The target was an HTH cro/C1-type domain-containing protein, a member of a helix-turn-helix family associated with DNA binding; the sequence used may represent one domain of it. The site was largely helical, with a stretch rich in charged residues, an adjoining loop and several hydrophobic side chains. The binder was an antibody Fv, made of the variable domains of a heavy chain (HC) and a light chain (LC). All structures and binding effects described here were computed, and none was measured in the laboratory.

Target sequence: MTLATRLKERRKELKMTQVTLAELTGVSQQAINRIESGVISRPRYLLEISVALDCDPNWLLHGSQNDKKA

Starting design: VH: QVQLVQSGGEVKKPGASVKVSCKASGYTGTDYFMSWVRQAPGQGLEWMGWIAIDDGSTKYAQKVQGRVSMTIDTHTSTANMELRSLRSDDTAVYYCAKLFVEVSKGGDLIFKIVWGQGTTVTVSS VL: DVVMTQSPLSLPVTLGQPASISCRSSQSLLYLSRYNLLSWFQQRPGQSPRRLIYKASDRDSGVPDRFSGSGSGTDFTLKISRVEAEDVGVYYCMQGLQDPYTFGGGTKVEIK

The two are predicted to dock like this:
Amino acid sequence: MTLATRLKERRKELKMTQVTLAELTGVSQQAINRIESGVISRPRYLLEISVALDCDPNWLLHGSQNDKKA
Amino acid sequence: QVQLVQSGGEVKKPGASVKVSCKASGYTGTDYFMSWVRQAPGQGLEWMGWIAIDDGSTKYAQKVQGRVSMTIDTHTSTANMELRSLRSDDTAVYYCAKLFVEVSKGGDLIFKIVWGQGTTVTVSS
Amino acid sequence: DVVMTQSPLSLPVTLGQPASISCRSSQSLLYLSRYNLLSWFQQRPGQSPRRLIYKASDRDSGVPDRFSGSGSGTDFTLKISRVEAEDVGVYYCMQGLQDPYTFGGGTKVEIK
């Protein structure tokens, strides 16, 4: 799984739209979409996104089943 | 107000397929999730899966994996759930439910859900 | 999967008396250390489910204040302070933290 896939799957697990995640994080919807489409591999807002999705930022960036929840 | 209107009930034979539709009205232009839940006679509620409106991605319950397909037509705001290779234990009322999370003006998360009226599917020999 | 266990399965109650329904999850439903992603639904005979409570304790719009939810983590309770005839039906808890969303087995409330 990639960063793009992990972010999208976690967001959808929580039933959040990109707009809702954008409102919660202060990140633009366009930036979230670029990360989820694989255009951005090292997002500036990783920490804000991981907090909003209630997950470990290292898991979000690199993967690992044991580290998903911080 | 958002309302979900489902297609009419159906009687099917084992091995057939059924397609249940669910039309959302009252609002368009915002991404959301459509979930499907079924209830066998005298039984509790069983989640079947969901479809995300923004990209059509799906997740299905393992019990129906391989037999179910969920689709959405965004032009008509209609979700469809098709269940193939029907068995007698697929007899149930099938509900669609629109769900999403939004942020309130105060910054709290609000979890929204709206149910359809249900569609009875009877699978009998 | 998160297992949701309700008790009792059947709850006969006298009109005007309180009713209490318990729901326990196999794991914590706490999201962001703040939101318990537990909902309560009422299903009257022959009707689709109706949400009563979300986030463990918040009443949905139009739900009478005789319905209250409480609890956190793994243990949750729905209370009806004074049962009315219209409260007959089956009550379900549901967790919304993890896919698949899962329901309790239901509690049938009847007037005795």

Numbering is sequential along each chain. Binder residues carry HC or LC, and unprefixed residues belong to the target. In the starting model, HC CDR-H2 met the basic residues K8 and K12, while both chains surrounded K15 in the loop. HC CDR-H3 extended to T20, E23 and L24, and LC CDR-L1 covered L14, M16, A52 and target D54.

## Trial 1: HC 101 and LC 31

HC V101L with LC Y31F left predicted affinity about the same. HC L101 kept the backbone hydrogen bonds to K15 and T20, while its side chain shifted from K15 to M16. LC F31, lacking the hydroxyl, lost the hydrogen bond to the A52 backbone and the contact with M16 but stayed against L14 and target D54. The changes were either minor or offsetting, and the starting design was retained.

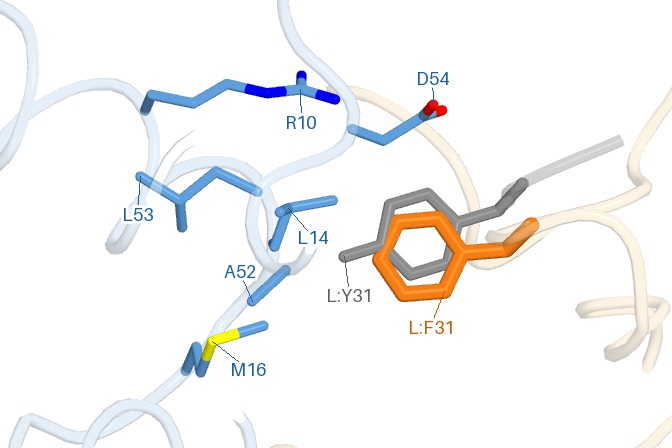
LC Y31F near target L14, M16, A52 and D54, with the old side chain in gray, the new one in orange and target residues in blue. These views use one predicted model apiece and draw its polar contacts as dashes; the text goes by what most predictions agree on, which may be fewer bonds.

## Trial 2: HC 100 and LC 101

HC F100L with LC Y101F was predicted to bind far worse. HC F100 had only grazed K15, whereas LC Y101 had rested against it. The variant could not be placed reliably on the target, and the original contacts did not explain so large a loss from such conservative mutations. Both were discarded.

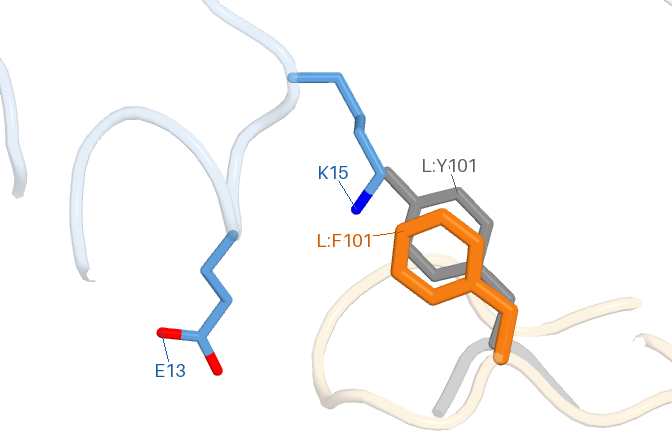
LC Y101F, superimposed on the earlier pose, with target E13 and K15.

## Trial 3: HC 31 and LC 101

Predicted affinity fell sharply with HC D31E and LC Y101K, and neither was kept. The first lengthened an acidic side chain lying against T17, and the second replaced the ring beside K15 with another lysine. With no dependable model of the complex, the loss could not be assigned to either.

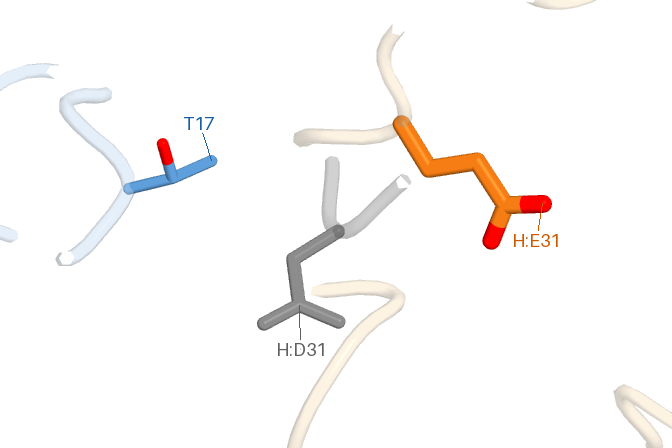
HC D31E, overlaid on the earlier pose, beside target T17.

## Trial 4: HC 33 and HC 55

HC F33Y with HC D55L was expected to hurt binding. HC F33 had nestled against K12, K15 and M16, and HC D55 had formed salt bridges with K8 and K12. Leucine cannot pair with those charges, a plausible cost, although the added hydroxyl on the ring may also have mattered. The variant's placement was uncertain, and it was dropped.

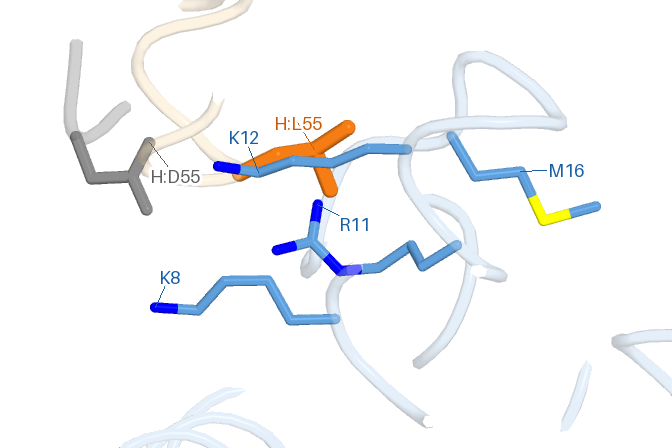
HC D55L, laid over the earlier pose, with target K8, R11 and K12.

## Trial 5: HC 99

With HC L99V alone, predicted affinity rose. Valine preserved the contact with K15, and LC Y101 gained a hydrogen bond to the E13 backbone. The shorter side chain may have let the neighbouring loops settle more closely around the target. This became the best design so far.

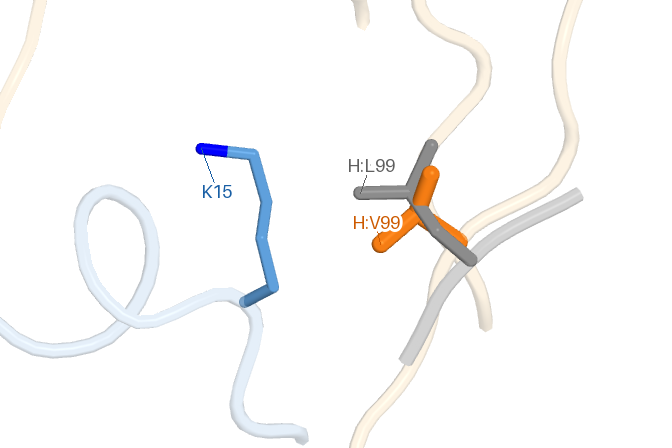
HC L99V beside target K15.

## Trial 6: LC 31 and LC 99

The combination of LC Y31I and LC D99K was predicted to bind much worse, and was rejected. LC Y31 had contacted L14, M16 and target D54 and hydrogen-bonded to the A52 backbone. LC D99 had lain against E13 and formed a salt bridge with K15. No reliable pose emerged, but removing the ring and reversing the charge beside K15 could each have contributed.

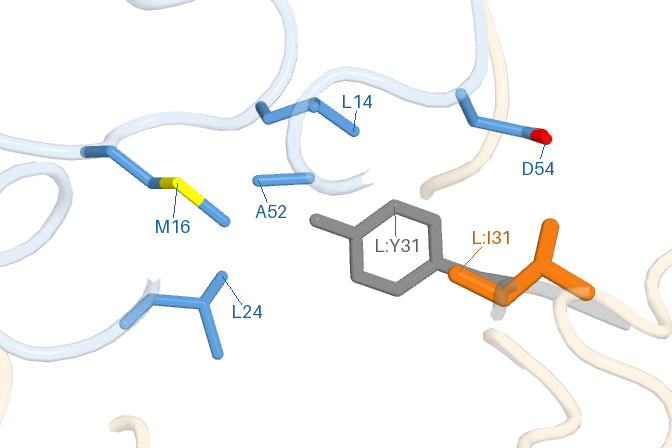
LC Y31I, superimposed on the earlier pose, with target L14, M16, A52 and D54.

## Trial 7: HC 33 and HC 55

HC F33I with HC D55T caused a large fall in predicted affinity. Isoleucine offered no flat ring to K12, K15 and M16, and threonine no charge to K8 and K12. These explanations remained inferences, since the binding geometry was unresolved. Neither mutation was carried forward.

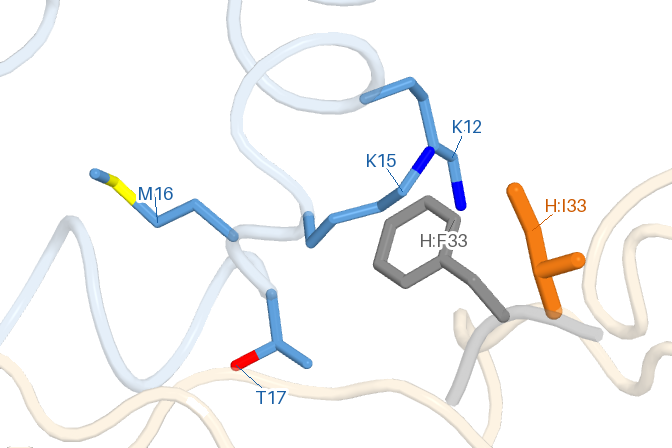
HC F33I near target K12, K15, M16 and T17.

## Trial 8: HC 33 and LC 96

Pairing HC F33Y with LC G96D was expected to hurt greatly. LC G96 had made no consistent target contact, but aspartate added bulk and charge and may have constrained CDR-L3. Without a trustworthy pose, that effect could not be separated from the hydroxyl added near K12, K15 and M16. The pair was set aside.

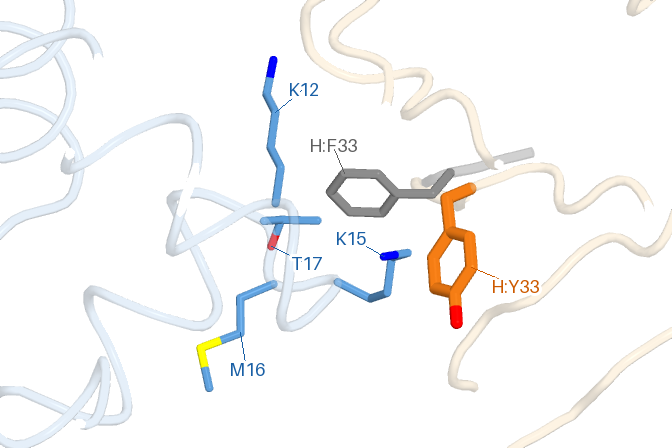
HC F33Y, overlaid on the earlier pose, with target K12, K15, M16 and T17.

## Trial 9: HC 52 and LC 31

HC A52H with LC Y31W lowered predicted affinity. Locally, both gained contacts: the histidine hydrogen-bonded to K12, and the tryptophan extended to L24 while keeping a hydrogen bond to the A52 backbone. However, the salt bridges from HC D54 to K12 and from HC D55 to K8 disappeared, as did the contact of HC F33 with M16. The larger residues apparently displaced more useful interactions, and were not retained.

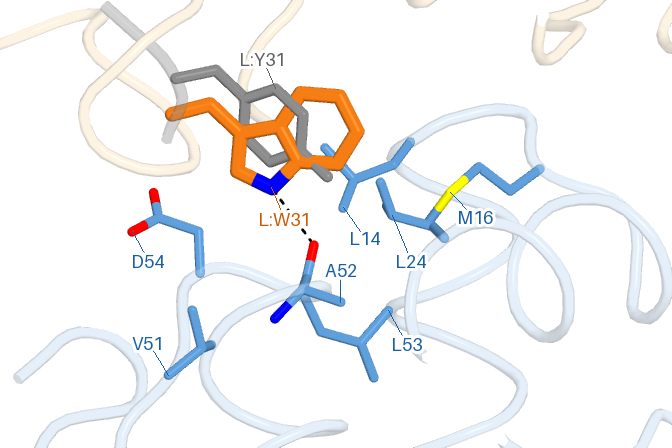
LC Y31W among target L14, M16, L24, A52 and D54.

## Trial 10: HC 104 and LC 98

A variant carrying HC S104P and LC Q98H was predicted to bind far worse and had no well-defined pose. HC S104 had made no persistent contact, and LC Q98 had only brushed E13, so the contacts offered little explanation. Proline may have distorted CDR-H3. The best design so far was unchanged.

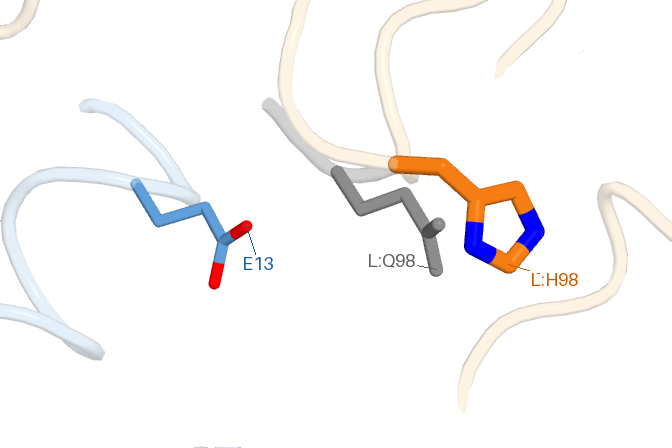
LC Q98H, laid over the earlier pose, beside target E13.

## Trial 11: LC 97 and LC 101

LC L97R with LC Y101Q was expected to help. LC L97 had been marginal to R10, E13 and L14, whereas arginine formed a salt bridge with target D54 and a backbone hydrogen bond with R10, despite the like charge of R10. LC Q101 lost the tyrosine's hydrogen bond to E13 and only skimmed K15. The new salt bridge was a plausible source of the gain, though it was not tested alone. Both mutations were carried forward.

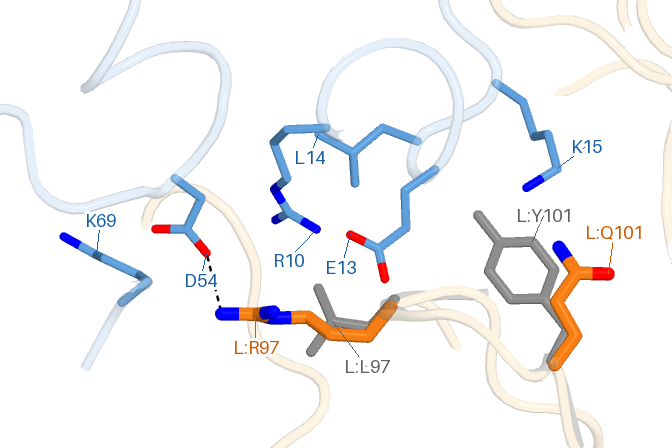
LC L97R and LC Y101Q with target R10, E13, K15 and D54.

## Trial 12: HC 33 and LC 31

Predicted affinity dropped steeply with HC F33A and LC Y31F. Alanine lost the contacts with K12, K15 and M16, and LC F31 again lacked the hydrogen bond to A52. HC W50 left K15, and the salt bridges from HC D54 to R11 and HC D55 to K12 broke. New bonds from HC D31 to R11, K12 and the Q18 backbone did not compensate. Because LC Y31F had been tolerated in trial 1, loss of the HC ring was the likelier cause. The variant was discarded.

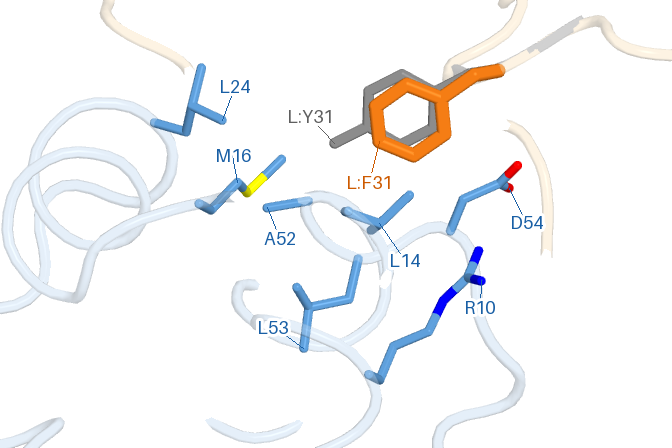
LC Y31F near target L14, M16, A52 and D54.

## Trial 13: HC 100 and LC 101

The design with HC F100D and LC Q101R was predicted to bind better, and became the best design so far. LC R101 restored a hydrogen bond to the E13 backbone, although it placed a positive charge near K15. HC D100 remained at the fringe of K15, where its negative charge may have offset that repulsion. Such compensation would fit the poor result for lysine at LC 101 in trial 3, but neither trial isolated the position.

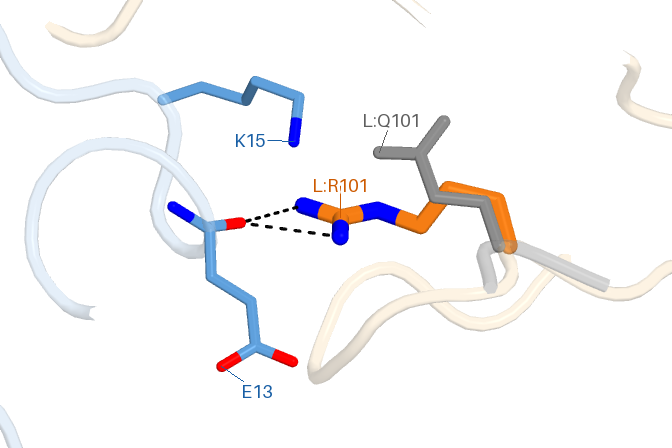
LC Q101R with target E13 and K15.

## Trial 14: HC 111 and LC 37

HC F111P with LC L37Y raised predicted affinity, and both were kept. LC L37 had made no regular target contact, but tyrosine reached L14 and target D54 and hydrogen-bonded to the latter. LC Y31 gave up L14 and M16 and gained a hydrogen bond to the V51 backbone. HC L109 gained contacts with M16 and L24, while LC L32 left L24. HC 111 stayed clear of the target, so any contribution from proline was presumably through loop shape.

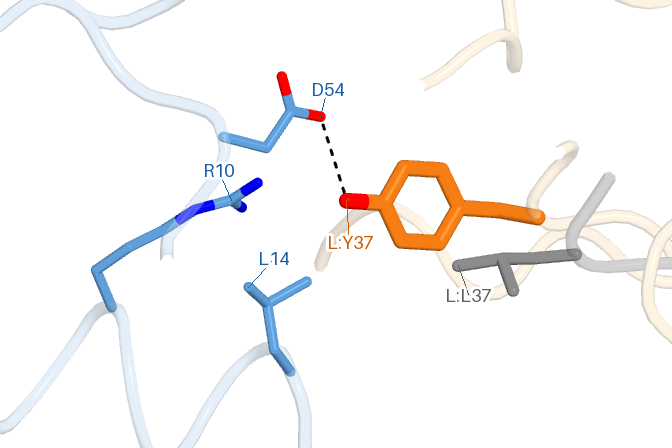
LC L37Y with target R10, L14 and D54.

## Trial 15: HC 103

HC V103L made essentially no difference to predicted affinity. Leucine lay against E23 and L24 just as valine had, suggesting room for either aliphatic residue. The contact of HC L109 with M16 and a hydrogen bond from LC Q98 to K69 were lost without evident cost. Valine was retained.

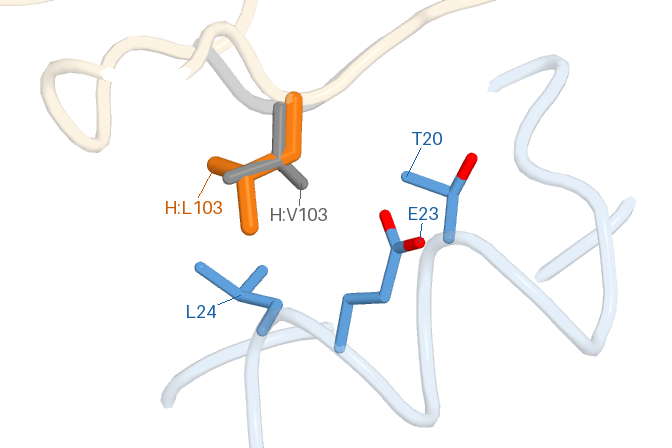
HC V103L near target T20, E23 and L24.

## Trial 16: HC 33 and HC 103

HC F33Y with HC V103L was predicted to bind worse. As HC V103L alone had been neutral, the tyrosine was probably responsible. Yet it kept the contacts with K12, K15 and M16 and added hydrogen bonds to R11 and the M16 backbone, so the contacts did not account for the decline. One possibility was that removing water from the hydroxyl cost more than those bonds returned. Neither mutation was adopted.

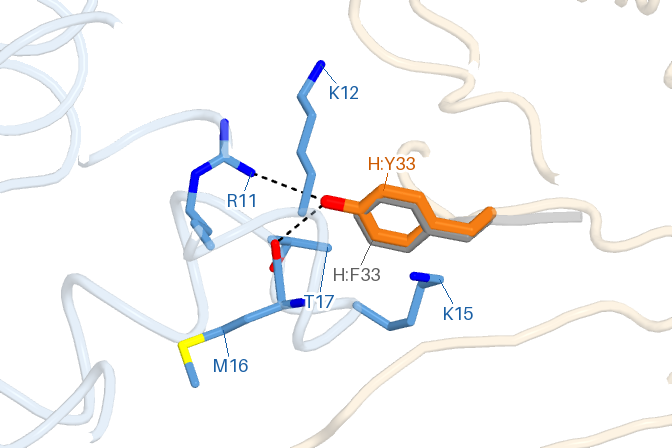
HC F33Y among target R11, K12, K15 and M16.

## Trial 17: LC 37 and LC 97

LC Y37L with LC R97N was expected to hurt severely, and was rejected. Neither new residue held a stable target contact, which removed the hydrogen bond and salt bridge to target D54 and the contacts with L14 and R10. The backbone hydrogen bond from HC V101 to K15 was also lost, along with the contacts of HC L109 with M16 and LC Y31 with V51, while LC L32 moved against target D54. The two original side chains thus appeared jointly to support the wider interface.

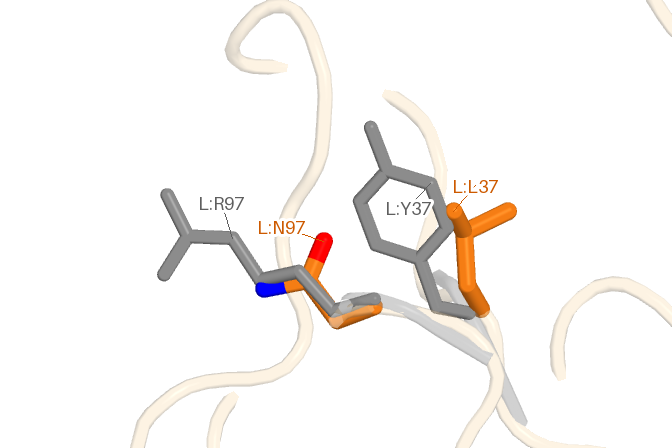
LC R97N and LC Y37L, with the earlier binder laid onto the new pose and no target residue near enough to be drawn.

## The final design

The best design overall came from trial 14. It carried HC L99V, HC F100D, HC F111P, LC L37Y, LC L97R and LC Y101R, had a confidently modelled interface, and was predicted to bind far better than the starting design.

Final design: VH: QVQLVQSGGEVKKPGASVKVSCKASGYTGTDYFMSWVRQAPGQGLEWMGWIAIDDGSTKYAQKVQGRVSMTIDTHTSTANMELRSLRSDDTAVYYCAKVDVEVSKGGDLIPKIVWGQGTTVTVSS VL: DVVMTQSPLSLPVTLGQPASISCRSSQSLLYLSRYNYLSWFQQRPGQSPRRLIYKASDRDSGVPDRFSGSGSGTDFTLKISRVEAEDVGVYYCMQGRQDPRTFGGGTKVEIK

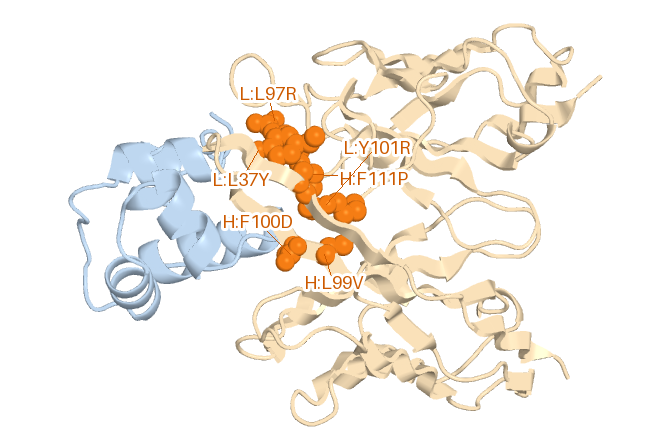
The whole final complex, with the target in pale blue, the binder in pale orange and side chains differing from the start as orange spheres.

The predictions favored acidic residues at HC 54 and HC 55 facing K8, R11 and K12, with a small alanine at HC 52. They favored phenylalanine at HC 33 against K12, K15 and M16, since every variant replacing it fared worse. Around K15, the preferred arrangement comprised HC W50, a compact valine at HC 99, the backbone hydrogen bond from HC 101 and an acid at LC 99. LC R101 bonded to the E13 backbone and was favored in company with HC D100.

At target D54, the predictions favored tyrosine at LC 37 and arginine at LC 97, with an aromatic residue at LC 31 alongside. Aliphatic residues at HC 103 and HC 109 suited the surface around L24. The combinations to avoid were those that removed the ring at HC 33, stripped charged partners from the target's lysines or from target D54, or added bulk at the expense of existing salt bridges. Most mutations were tested in pairs, so these preferences were firmer for groups of residues than for any single position.